# Mutating an antibody against a Pedobacter DUF3630 family protein

The surface this antibody Fv covers on its target, a DUF3630 family protein from Pedobacter, is made of several strands, their adjoining loops and a short stretch of helix. It offers aromatic and aliphatic side chains, charged groups and exposed backbone. All structures and outcomes here are computed predictions, with no experimental check.

Target sequence: MAIYFKNEIPVVTIIHQIEKFLGESGFKSVLDYKEITLYVYDTADKAVLSIRFWLEGVEYKKLYADTAPEIDKLYNDIEHIILEY

Starting design: VH: EVQLQQSGAELVRAGSSVKMSCKASGYTFPFDAMNWVKQRPGQGLEWIGYIVLGNGRTKYNEKFKGKTTLTVDKSSSTAYMQLRSLTSEDSAVYFCARDDSDSNSFHMAYWGQGTTLTVSS VL: DISMTQGTSSLSARLGDRVTISCRASQDISFFLNWYQQKPDGTVSLLIYYTDNLNSGVPSRFSGSGSGTDYSLTISTLEQEDIATYFCQQTYTRSTTFGGGTKLEIK

Antibody residues are marked HC (heavy chain) or LC (light chain), and unmarked residues belong to the target. Numbering is sequential along each chain shown. Each variant is built from and compared with the incumbent, the best design so far.

## HC P30Q

Q: HC P30, in CDR-H1, only grazes Y4 on a target strand. What does glutamine do here?

A: The modelled interface improves, and the variant becomes the incumbent. HC Q30 packs against Y4 and hydrogen-bonds to it through both backbone and side chain. Proline has neither a backbone NH nor a polar side chain, so glutamine probably makes use of bonding opportunities that were going unmet.

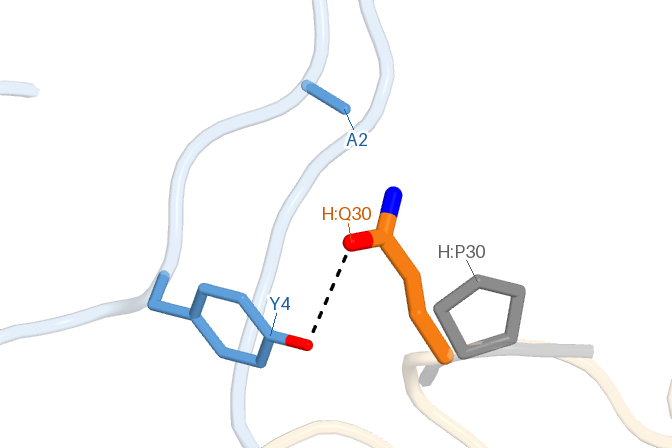
HC P30Q beside A2 and Y4, with the old side chain gray, the new one orange and target residues blue. Only one of the repeated predictions is pictured each time, with dashes for its possible hydrogen bonds; the text goes by what most predictions agree on, which may be fewer bonds.

## HC G54S

Q: HC G54, in CDR-H2, also lies at the fringe of Y4. Does serine make a difference?

A: Predicted binding is about the same, so the incumbent stays. Serine scarcely reaches Y4 either. HC N55 and HC R57 gain contacts with that tyrosine, while LC R94 trades a backbone hydrogen bond at E8 for one at N7, to no evident net benefit.

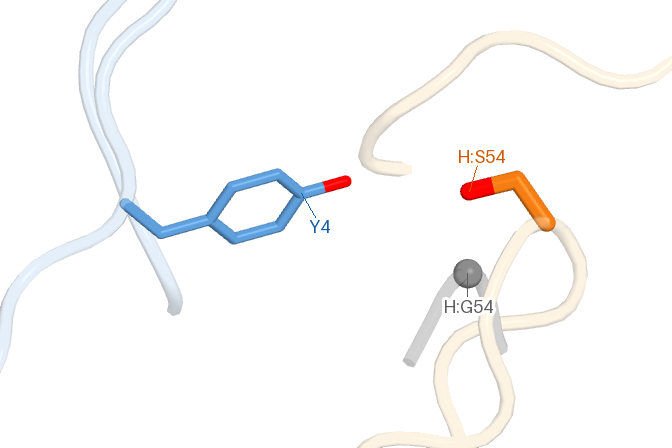
HC G54S near Y4.

## HC S103H

Q: HC S103, in CDR-H3, hydrogen-bonds to R52 through its backbone. How does histidine fare?

A: The modelled interface holds level, and the mutation is not kept. Histidine merely brushes K34, E35 and R52. Its backbone bond is gone, but neighboring HC D102 now makes one to R52, which may compensate.

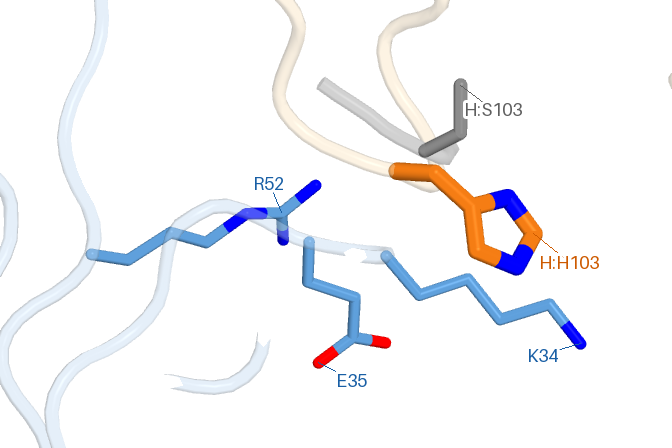
HC S103H with K34, E35 and R52.

## HC S103N

Q: What if the same serine, with its backbone bond to R52, becomes asparagine?

A: Again, predicted binding hardly moves and the incumbent stands. Asparagine keeps the bond and adds nothing. Together, the two variants suggest that the loop's backbone matters more here than the side chain.

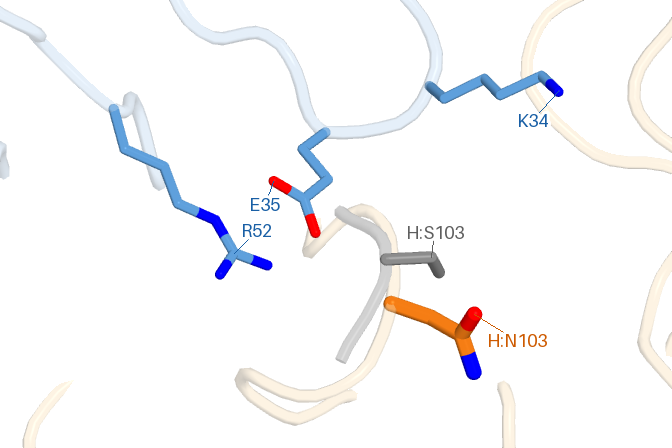
HC S103N with K34, E35 and R52.

## LC R94H

Q: LC R94, in CDR-L3, packs against E8, forms a salt bridge with E56 and hydrogen-bonds to the backbone of E8, I9 and L55. What follows from histidine?

A: The modelled interface is about as good as before, and arginine is retained. Histidine loses the salt bridge and keeps only the L55 hydrogen bond, but lies against E8, I9 and L55. LC Y92 gains P10 as LC F32 loses V12. The ring's packing may offset the missing polar contacts.

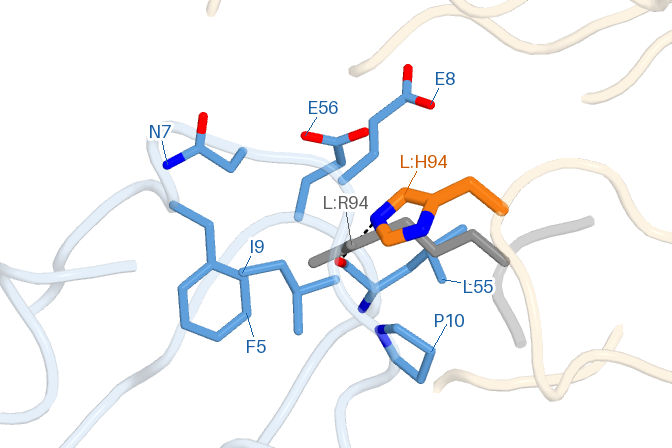
LC R94H with nearby residues including E8, I9, L55 and E56.

## HC S105D

Q: HC S105, in CDR-H3, rests against W54 and hydrogen-bonds to the backbone of L55. What is the effect of aspartate?

A: This mutation is predicted to boost binding and joins HC P30Q in the incumbent. Aspartate preserves both interactions and also packs against L55, while HC S103 gains a hydrogen bond to the K34 backbone. A slightly larger, still compact polar residue seems to fill the space better. The contacts show no specific role for its charge.

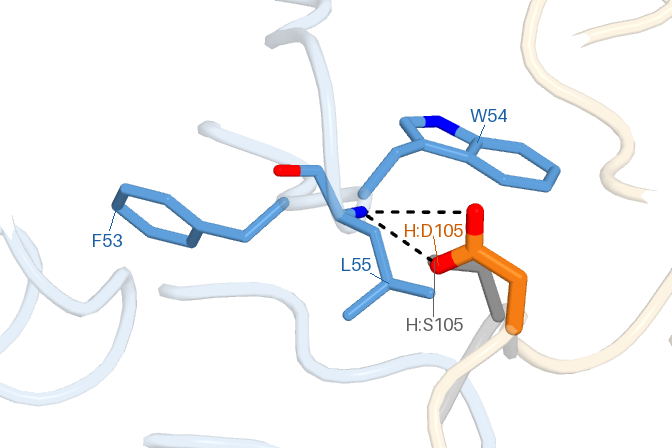
HC S105D beside F53, W54 and L55.

## HC F31Y

Q: HC F31, in CDR-H1, sits among A2, Y4, W54, G57 and V58. What happens when tyrosine adds a hydroxyl to the ring?

A: The modelled interface deteriorates sharply, and phenylalanine stays. Tyrosine packs only against A2 and W54. HC F29 loses W54 and E59, and HC Q30 loses its backbone bond to Y4, despite new contacts from HC R57 to Y4 and LC S30 to V12. The hydroxyl probably fits poorly in this snug, largely nonpolar site and displaces the loop.

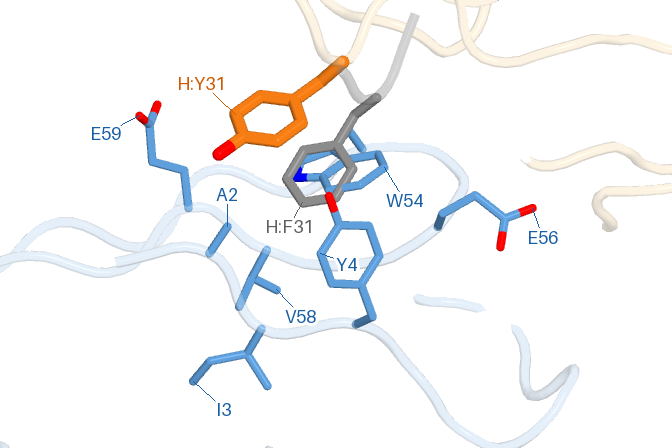
HC F31Y with surrounding residues including A2, Y4, W54 and V58.

## HC N104F

Q: HC N104, in CDR-H3, hydrogen-bonds to the K34 backbone and lies against E35 and I36. How does phenylalanine compare?

A: Predicted binding falls steeply, and the variant is dropped. The complex cannot be placed with confidence, so its contacts are unknown. Phenylalanine lacks asparagine's hydrogen-bonding amide and may be too large for the space.

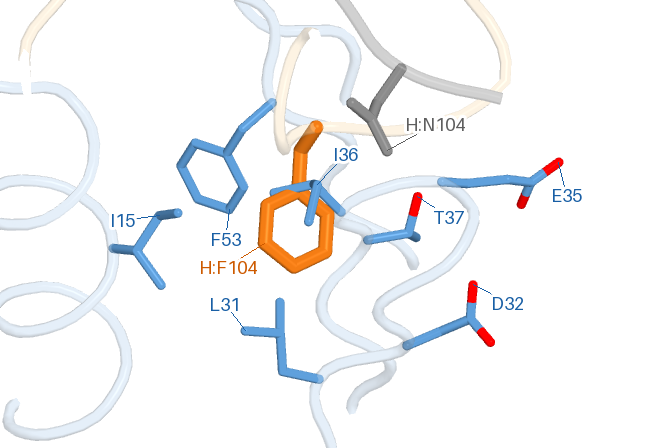
HC N104F laid onto the incumbent's pose, with nearby residues including E35, I36 and F53.

## HC R57Q

Q: HC R57, in CDR-H2, packs against E56, forms a salt bridge with it and hydrogen-bonds to the F5 backbone. What does glutamine bring?

A: A large deterioration in the modelled interface leaves the incumbent in place. Glutamine still touches and hydrogen-bonds to E56, but the salt bridge and the F5 bond disappear, as does the bond from HC S103 to K34. Arginine's charge and reach are likely what let it tie these two target loops together.

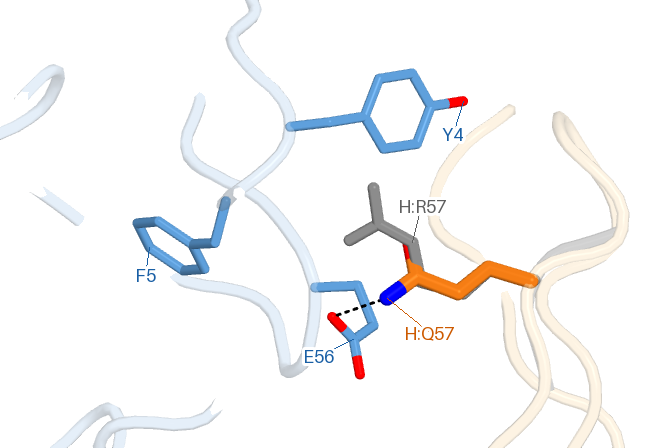
HC R57Q with Y4, F5 and E56.

## HC N55F

Q: HC N55, in CDR-H2, packs against Y4. What comes of offering that tyrosine a phenylalanine?

A: The mutation is predicted to diminish binding greatly and is discarded. No reliable pose emerges, so contacts cannot explain the loss. The ring might crowd Y4, or the loop might need asparagine, which often favors tight turns.

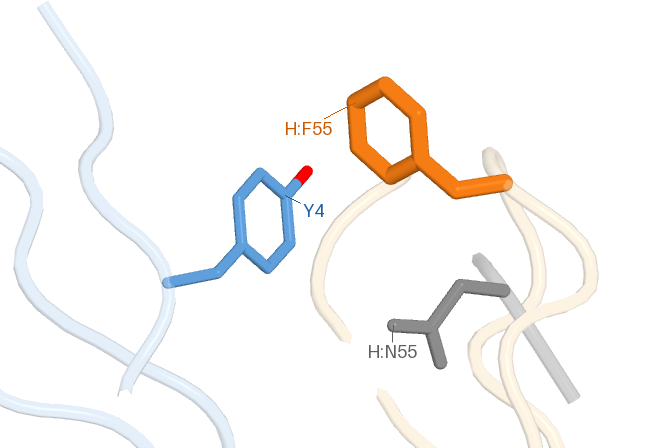
HC N55F near Y4.

## LC R94W

Q: LC R94 still touches E8, pairs with E56 and bonds to the backbone of E8, I9 and L55. How does tryptophan perform?

A: The modelled interface deteriorates badly, and the incumbent remains. The variant has no dependable binding pose. Since histidine is tolerated without the salt bridge, lost charge alone is an unlikely cause. More plausibly, the broad indole does not fit between the target's loops.

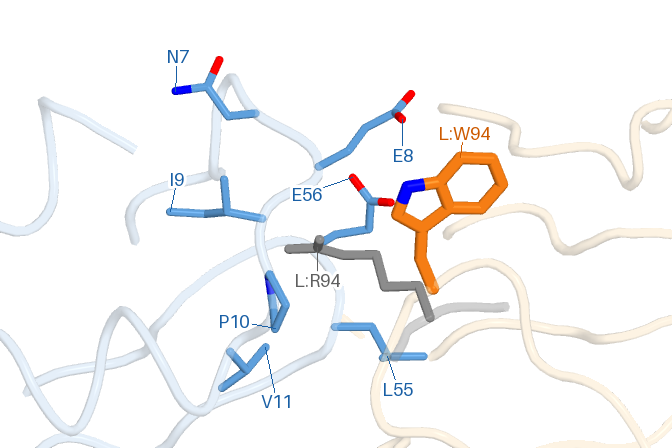
LC R94W with nearby residues including E8, I9, L55 and E56.

## LC Y50V

Q: LC Y50, in CDR-L2, packs against Y33 and I36. What happens with the smaller valine?

A: Valine is predicted to boost binding, and the incumbent now carries it alongside HC P30Q/S105D. It keeps both contacts. LC F31 now reaches Y33 and HC Q30 regains packing against Y4, although HC S103 loses its bond to K34. A compact hydrophobic side chain may let the light chain settle closer.

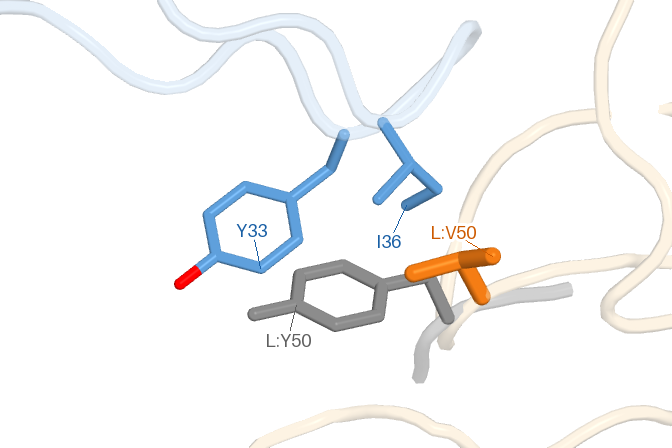
LC Y50V against Y33 and I36.

## HC F106L

Q: HC F106, in CDR-H3, nestles among V11, I36, W54 and L55. What results from leucine, another hydrophobic residue?

A: Predicted binding is much diminished, so phenylalanine is kept. Leucine touches I36 and L55 but misses V11 and W54. HC S103 recovers its K34 bond, yet CDR-H1 loses packing against Y4 and E59. Spanning this hydrophobic patch apparently takes more than leucine's size and shape provide.

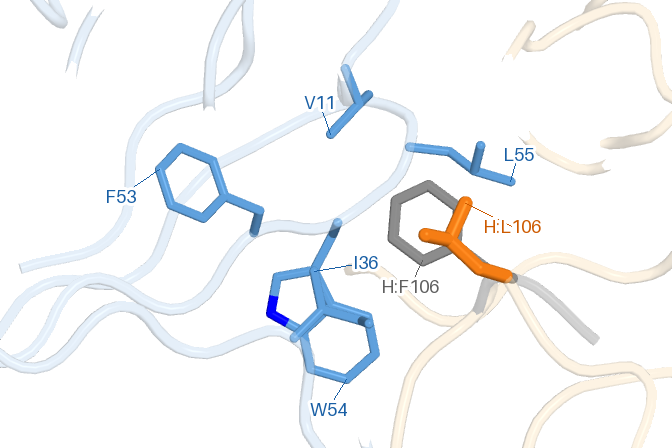
HC F106L among V11, I36, F53, W54 and L55.

## HC D105M

Q: HC D105 packs against W54 and L55 and hydrogen-bonds to the L55 backbone. How does methionine do?

A: The modelled interface deteriorates markedly, and the variant is set aside. Methionine gives up those contacts and only skims I36. HC N104 gains W54 but loses its K34 bond, HC S103 loses its R52 bond, and HC F31 loses E59. Serine and aspartate can both bond to the L55 backbone, so a long nonpolar replacement probably unseats the loop.

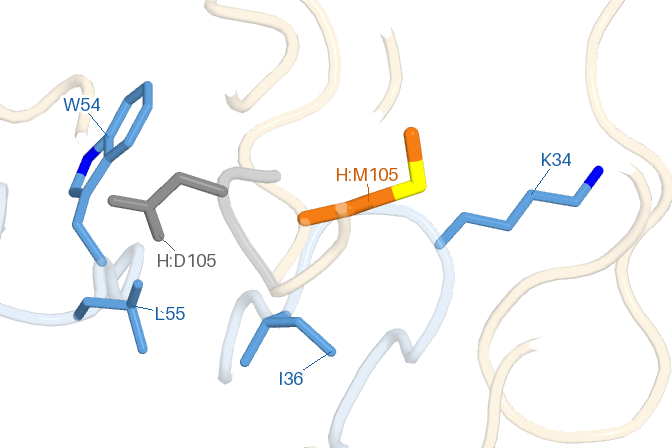
HC D105M with K34, I36, W54 and L55.

## LC F31L

Q: LC F31, in CDR-L1, packs against Y33. Does leucine alter the picture?

A: Predicted binding is essentially unchanged, and the incumbent stays. Leucine also packs against Y33, suggesting that this contact does not need an aromatic ring.

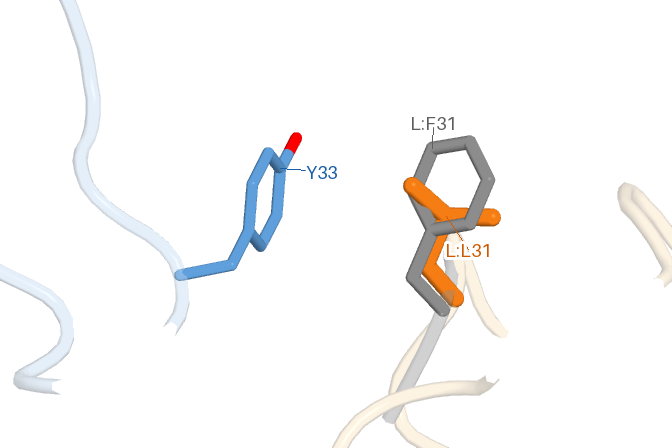
LC F31L beside Y33.

## The final design

The best design combines HC P30Q/S105D with LC Y50V. Its modelled interface is confidently predicted and greatly improved over the start.

Final design: VH: EVQLQQSGAELVRAGSSVKMSCKASGYTFQFDAMNWVKQRPGQGLEWIGYIVLGNGRTKYNEKFKGKTTLTVDKSSSTAYMQLRSLTSEDSAVYFCARDDSDSNDFHMAYWGQGTTLTVSS VL: DISMTQGTSSLSARLGDRVTISCRASQDISFFLNWYQQKPDGTVSLLIYVTDNLNSGVPSRFSGSGSGTDYSLTISTLEQEDIATYFCQQTYTRSTTFGGGTKLEIK

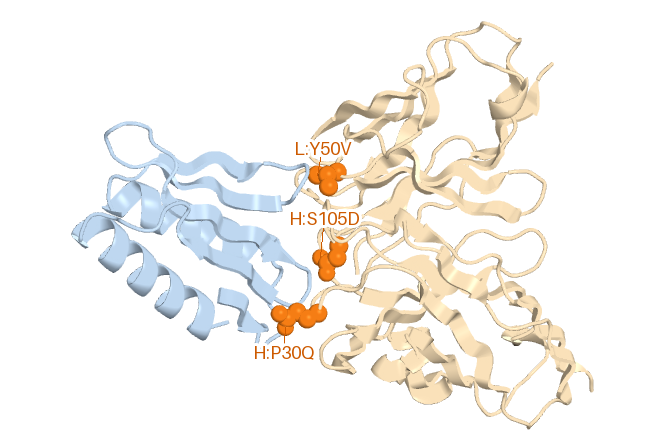
The final complex, with the target pale blue, the antibody pale orange and side chains that differ from the start as orange spheres.

## What this target wants from a binder

The predictions favor phenylalanine at both hydrophobic sites flanking W54: HC 31, toward A2, Y4 and V58, and HC 106, toward V11, I36 and L55. Even conservative changes, tyrosine at the first and leucine at the second, carry a large predicted cost.

Around these anchors, they favor well-fitted polar side chains. HC Q30 bonds to Y4, HC N104 to the K34 backbone and HC D105 to the L55 backbone, while HC R57 supplies a positive charge for E56 and reaches the F5 backbone. Against Y33 and I36, compact valine at LC 50 is preferred to tyrosine.

There is some latitude at HC 54, HC 103 and LC 31, and LC 94 accepts arginine or histidine. The predictions argue against removing the charge at HC 57, and against bulky or long hydrophobic replacements for polar residues: phenylalanine at HC 55 or HC 104, methionine at HC 105 and tryptophan at LC 94.